The site on this lysozyme inhibitor LprI family protein from Psychrosphaera poses a mixed chemical problem. Its helices expose aromatic and aliphatic side chains among many charged ones, so a binder must cover greasy surface while accommodating polar groups that would otherwise face water.

Target sequence: MLNKKFLLVYLLLFVSEGLLANKIDAEYVDRFGVPEVNVCKTKFDDKVNYSACLDTVHTSKVRELEIWQKNIVFKLQEVAEINGRRDAITLFKSTSKEFEQFKNKNCKWQYLSMLPDASIAANMSKECHIYMTIQRTNELKQLSQFEFF

Starting minibinder, 94 residues: SKRARRFFRQLRELLELLLDFVDEDKDEVKDVFEVLVKFLKKSPRLKKYIKDPEKILEIAKKVPKSDSIEEVKELIKELIEITKKDDDDDDDDD

The two are predicted to dock like this:
Amino acid sequence: MLNKKFLLVYLLLFVSEGLLANKIDAEYVDRFGVPEVNVCKTKFDDKVNYSACLDTVHTSKVRELEIWQKNIVFKLQEVAEINGRRDAITLFKSTSKEFEQFKNKNCKWQYLSMLPDASIAANMSKECHIYMTIQRTNELKQLSQFEFF
Amino acid sequence: SKRARRFFRQLRELLELLLDFVDEDKDEVKDVFEVLVKFLKKSPRLKKYIKDPEKILEIAKKVPKSDSIEEVKELIKELIEITKKDDDDDDDDD
Repeated sequence: MLNKKFLLVYLLLFVSEGLLANKIDAEYVDRFGVPEVNVCKTKFDDKVNYSACLDTVHTSKVRELEIWQKNIVFKLQEVAEINGRRDAITLFKSTSKEFEQFKNKNCKWQYLSMLPDASIAANMSKECHIYMTIQRTNELKQLSQFEFF
Repeated sequence: SKRARRFFRQLRELLELLLDFVDEDKDEVKDVFEVLVKFLKKSPRLKKYIKDPEKILEIAKKVPKSDSIEEVKELIKELIEITKKDDDDDDDDD
């Protein structure tokens, strides 16, 4: 039964550090770890200005996604001149529409789960939109590196 | 022609989005151009509709090598102007 007192003290210190870290991180650290969202959080300590900052980030990430979507469509048009598969273009455009529909629903259930606190719910929904837009953009950037036939 | 118009519209729309985005993230614009240059080298539509495809490629290859926001913007503007001129010439058919 060696070191039971040290183990208990060590566990208490570990728990205390965890509780303190949670309080320090109670600045509502972004659930998804998105750097641009964390910048908004450090810049603004009120919900209204934080929310406006999120809108700016989301708009920028949507523009970035649009650029990569159009780049892929342009690529697929060139491929279709060679192989005749214009149906690939139609399907890709459909996946872009379906992604927006999925993103809206996926962020909406998170919003609804935070009601009646509408300001927190709205900000959590905006964080979800930003994250999903970034993840889709990263996927399209990876796909754009591939040389289709 | 309608096909030529679609090509010029698609390329111009992409270039204009990139031009508008340079101030926000020059490095992302450069990443897009690295991919775009690979496609333009093999582009059947570029060779068919652009009067001087090598001029377009020369300018596009400079974008990833530029460190200046202003130079990147000017290179993209030059590409847009070439697409406008070639589009207008294509529409001269009676």

Every structure and outcome here is computed, and none comes from a binding measurement. Each design changes the reference, the best binder so far, and is compared with it.

## Design 1: Glu28→Asp

In binder helix 2, Glu28 hydrogen-bonds to target Trp68 and pairs with Lys141, but lies against the like-charged Glu64. Shortening it to Asp leaves the ranking about level, and the reference stays. Asp keeps these interactions, probably preserving attraction and repulsion alike.

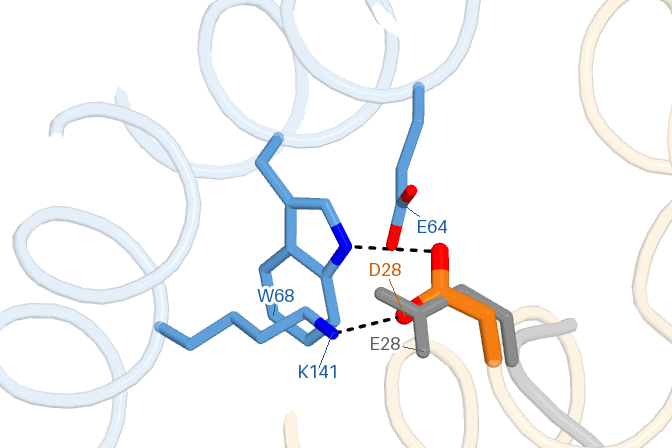
Glu28→Asp, with the old side chain gray, the new one orange, and target Glu64, Trp68 and Lys141 blue. Dashes in these pictures mark polar contacts in a single prediction; the text goes by what most predictions agree on, which may be fewer bonds.

## Design 2: Arg6→Glu

Arg6, in binder helix 1, sits near another positive charge, target Arg86. Reversing its charge brings a large predicted loss. The binder can no longer be placed reliably, so no contacts explain why.

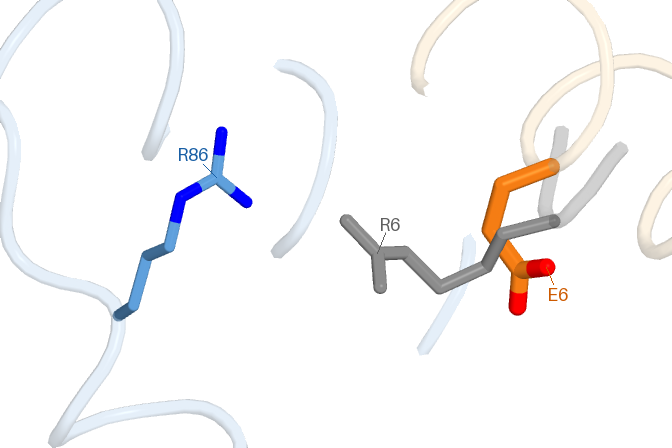
Arg6→Glu beside target Arg86.

## Design 3: Arg6→Tyr

The same arginine near target Arg86 now becomes a neutral aromatic. This design ranks far worse, again with an uncertain binding geometry. Both results suggest that Arg6 contributes something despite the apparent repulsion.

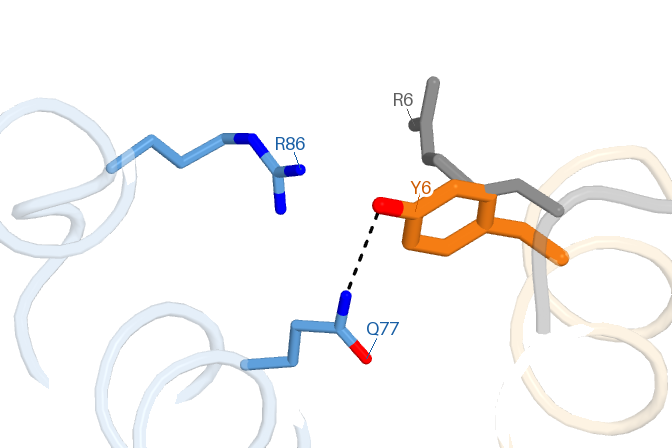
Arg6→Tyr with target Gln77 and Arg86.

## Design 4: Glu28→Leu and Leu36→Trp

In helix 2, Glu28 makes polar bonds to target Trp68 and Lys141, while Leu36 touches target Phe74. Computed binding hardly moves, and neither change is kept. Both new residues retain packing contacts, and binder Asp31 takes over the salt bridge to target Lys141, perhaps compensating.

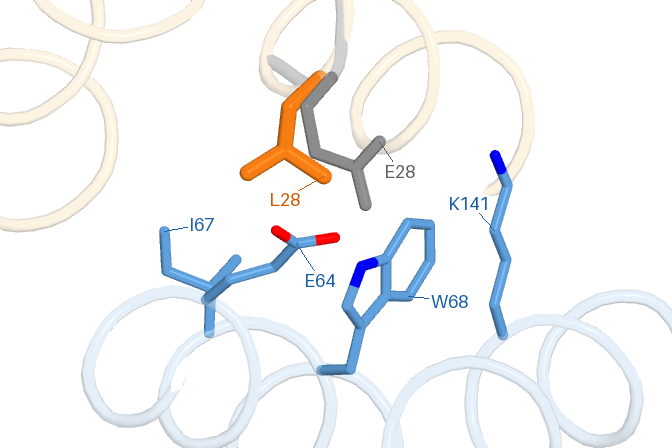
Glu28→Leu among target Glu64, Ile67, Trp68 and Lys141.

## Design 5: Leu18→Phe and Asp20→Gln

In helix 1, Leu18 rests against target Ile67, and Asp20 has a backbone hydrogen bond with target Arg63. Together the changes are predicted to weaken binding greatly. No dependable complex emerges, and neither change can be blamed alone.

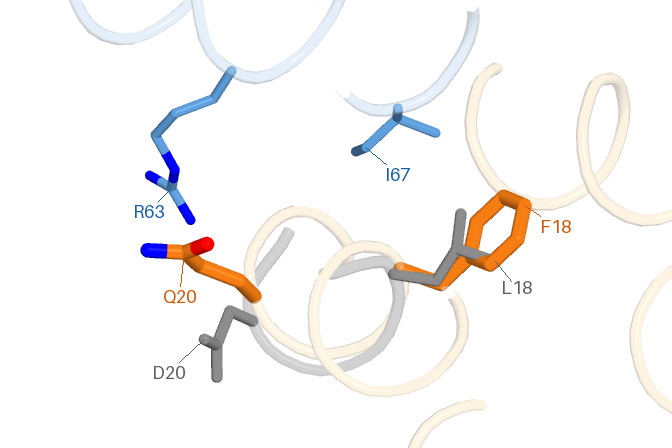
Leu18→Phe and Asp20→Gln, overlaid on the earlier design's pose, with target Arg63 and Ile67.

## Design 6: Leu17→Phe

Leu17, in helix 1, lies across target Glu66, Ile67 and Lys70. With Phe, the design ranks worse. The ring has the same neighbors, but polar links from elsewhere in the helix to target Ser60, Arg63 and Lys70 vanish, possibly because its bulk shifts the helix in this setting.

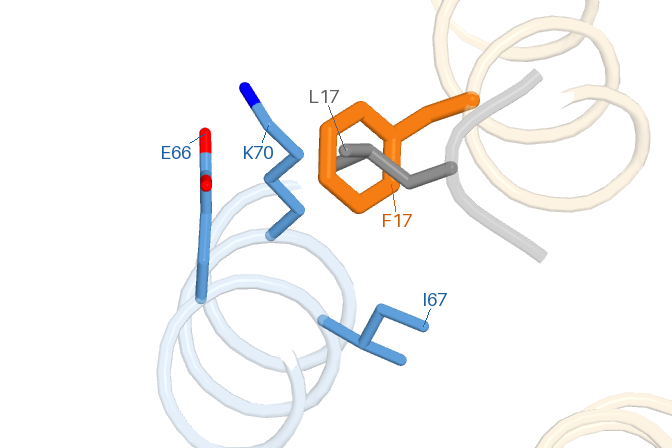
Leu17→Phe with target Glu66, Ile67 and Lys70.

## Design 7: Phe39→His

Phe39, in helix 2, leans on target Lys75. Histidine gives a predicted gain and enters the reference. It touches target Phe74 and Glu78 as well as Lys75, while binder Gln10 and Leu14 also reach Phe74. A smaller, polar ring plausibly suits this charged border better.

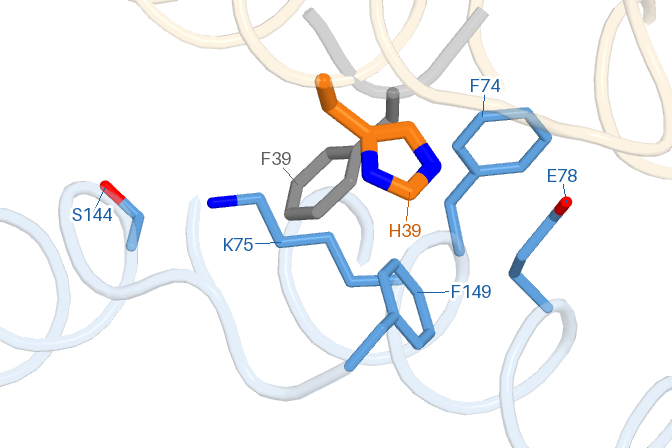
Phe39→His with target Phe74, Lys75 and Glu78.

## Design 8: Val32→Tyr

Val32, in helix 2, nestles against target Ile67 and Trp68. Computed binding goes down sharply with Tyr. It adds a hydrogen bond to target Asn71, yet binder Leu11 and Leu14 both lose target Phe74. The large ring may prop the interface open.

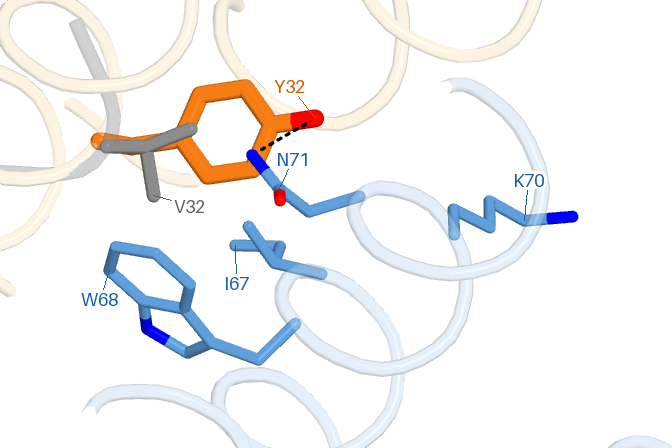
Val32→Tyr among target Ile67, Trp68, Lys70 and Asn71.

## Design 9: Glu24→Gly and Leu36→Ile

Glu24, ending helix 1, bonds to target Ser60 and Arg63; binder Leu36 contacts target Phe74. The ranking is essentially unchanged, so the reference stands. Gly makes no lasting contact, and Ile only grazes target Asn71. Binder Asp25 now pairs with target Arg63, which may offset the losses.

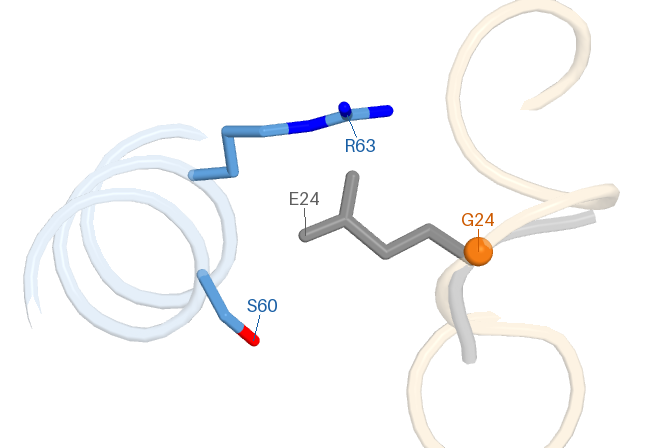
Glu24→Gly beside target Ser60 and Arg63.

## Design 10: Leu17→Phe and Asp25→Tyr

Leu17 currently touches target Ile67 and Lys70, while binder loop residue Asp25 sits near the like charge of target Glu64. The pair ranks about even and is not kept. Phe adds target Glu66, and Tyr spreads over Ser60, Arg63, Glu64 and Ile67. That packing may repay the cost of Phe in design 6, though the reference also differs.

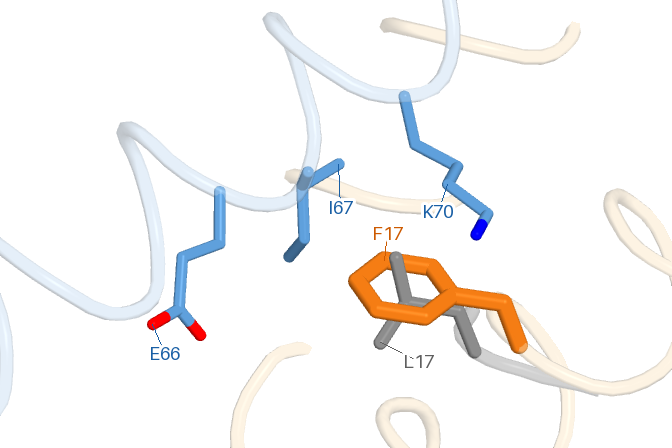
Leu17→Phe near target Glu66, Ile67 and Lys70.

## Design 11: Arg45→Lys

Arg45, in binder helix 3, lies along target Gln77, Glu78 and Glu81, forming a salt bridge with Glu78. The Lys design is less likely to bind, by the model. Its salt bridge moves to Glu81 and the Gln77 contact disappears, suggesting that fit matters more here than positive charge.

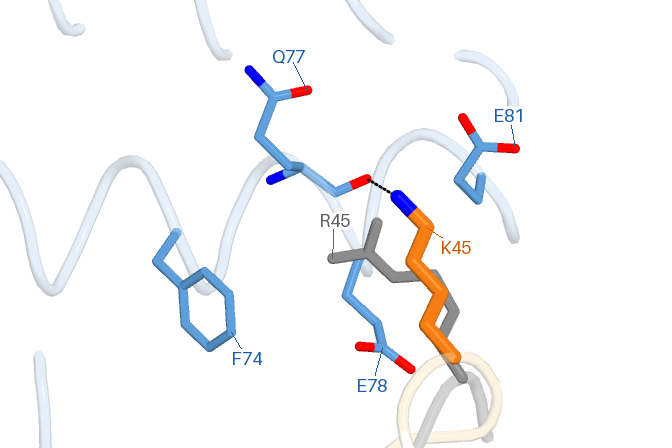
Arg45→Lys with target Phe74, Gln77, Glu78 and Glu81.

## Design 12: Leu14→Lys

Leu14, in helix 1, meets target Lys70, Asn71 and Phe74. Lysine causes a large predicted loss. It hydrogen-bonds to Asn71, but binder His39 loses target Phe74 and Glu78. Partly burying a charge near target Lys70 probably costs more than the bond returns.

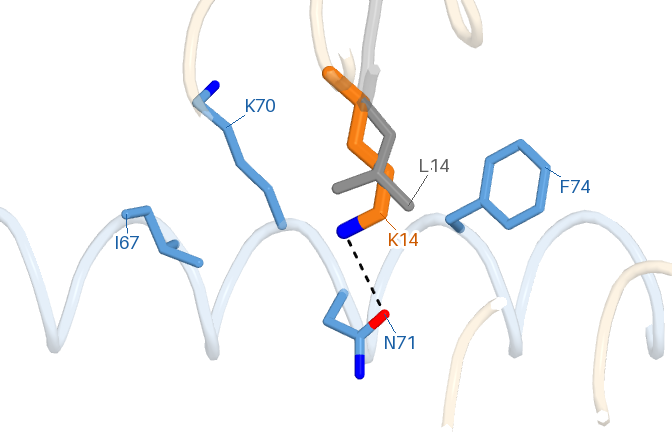
Leu14→Lys among target Ile67, Lys70, Asn71 and Phe74.

## Design 13: Val35→Asn

Val35, in helix 2, contacts target Trp68 and Ser144. Asn is predicted to strengthen binding and is carried forward. It keeps both contacts and hydrogen-bonds to target Asn71, Lys75 and Ser144, including the serine's backbone. The compact amide appears to satisfy polar groups that valine cannot.

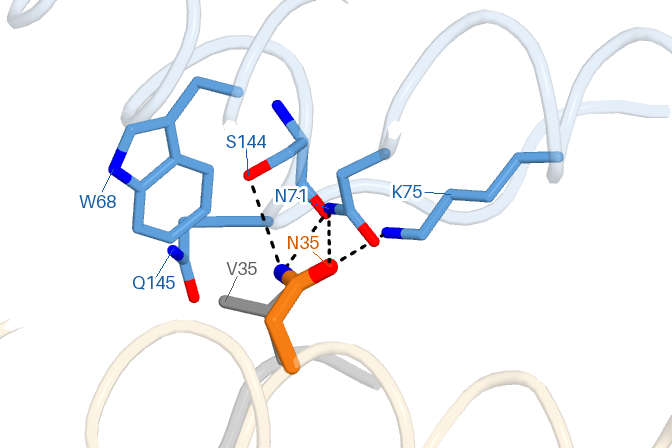
Val35→Asn with target Trp68, Asn71, Lys75 and Ser144.

## Design 14: Asn35→Phe

The new Asn35, bonded to target Asn71, Lys75 and Ser144, becomes aromatic. The result ranks far worse, so Asn stays. Phe touches target Trp68 and Gln145 without those hydrogen bonds, and binder Leu14 leaves target Phe74. Lost polarity and added bulk likely both contribute.

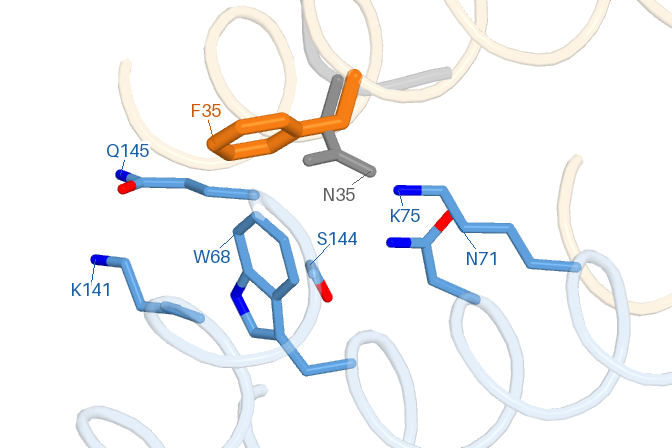
Asn35→Phe with target Trp68, Asn71, Lys75, Ser144 and Gln145.

## Design 15: Pro44→Glu and Arg45→Leu

At the start of helix 3, Pro44 touches target Glu78, the salt-bridge partner of binder Arg45. Computed binding goes up, and both changes join the reference. Each new residue reaches target Ile82 and has a backbone hydrogen bond with Glu78. Leu also retains the target Gln77 contact that Lys loses. Broader packing may outweigh the missing salt bridge, but neither change is tested alone.

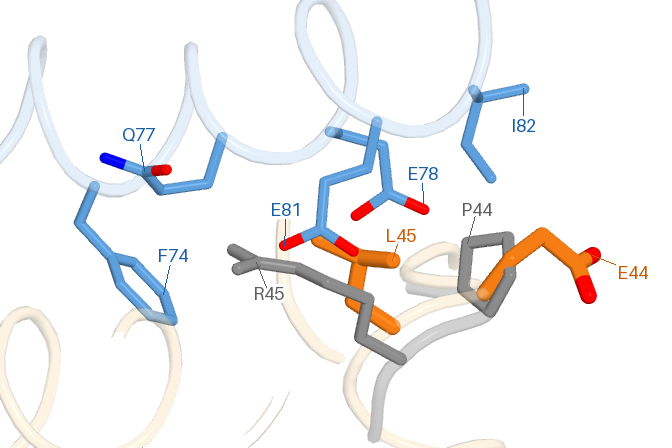
Pro44→Glu and Arg45→Leu with target Gln77, Glu78, Glu81 and Ile82.

## Design 16: Arg12→Gly and Asp31→Glu

Arg12, in helix 1, has no consistent target partner, and Asp31, in helix 2, only brushes target Trp68. Predicted binding holds about steady, leaving the reference in place. Glu contacts Trp68 and forms a salt bridge with target Lys141. Glycine's low helix propensity might cancel any benefit.

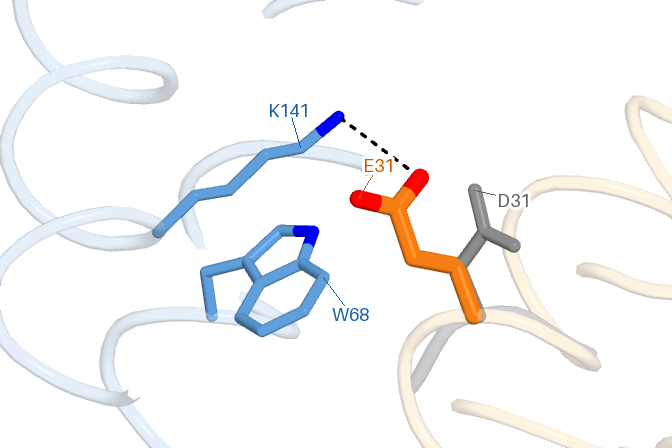
Asp31→Glu beside target Trp68 and Lys141.

## What the target wants

Design 15 is the best overall, carrying Val35→Asn, Phe39→His, Pro44→Glu and Arg45→Leu. It ranks far better than the start, with a confidently predicted interface.

Final sequence: SKRARRFFRQLRELLELLLDFVDEDKDEVKDVFENLVKHLKKSELLKKYIKDPEKILEIAKKVPKSDSIEEVKELIKELIEITKKDDDDDDDDD

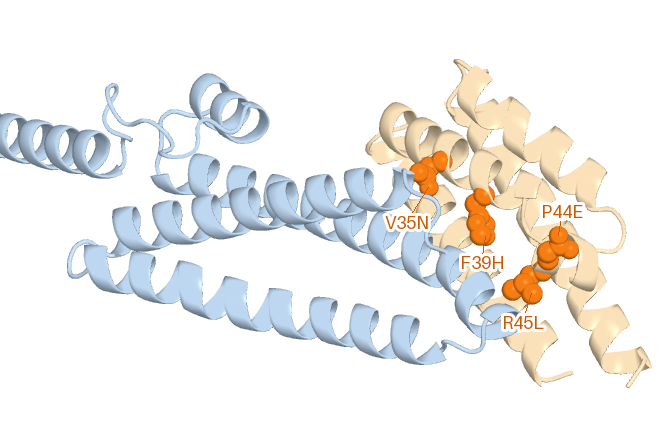
The final complex, with the target pale blue, the binder pale orange, and side chains that differ from the start as orange spheres.

The predictions favor a closely fitted hydrophobic center. Binder Phe7, Leu11, Leu14, Leu36 and Leu40 surround target Phe74, while binder Leu17, Leu18, Phe21 and Val32 cover target Ile67. At the polar border, they favor a small amide at binder position 35 and a polar ring at 39. In helix 3, they prefer Glu44 with Leu45, a pair that reaches target Ile82.

They disfavor lysine at binder positions 14 and 45, large rings at 32 and 35, Phe17 on its own, Phe18 combined with Gln20, and replacing Arg6 with Glu or Tyr. Positions 12, 24, 28, 31 and 36 appear more tolerant in the combinations tried. Across these designs, a new hydrogen bond is most promising when the packing around target Phe74 stays intact.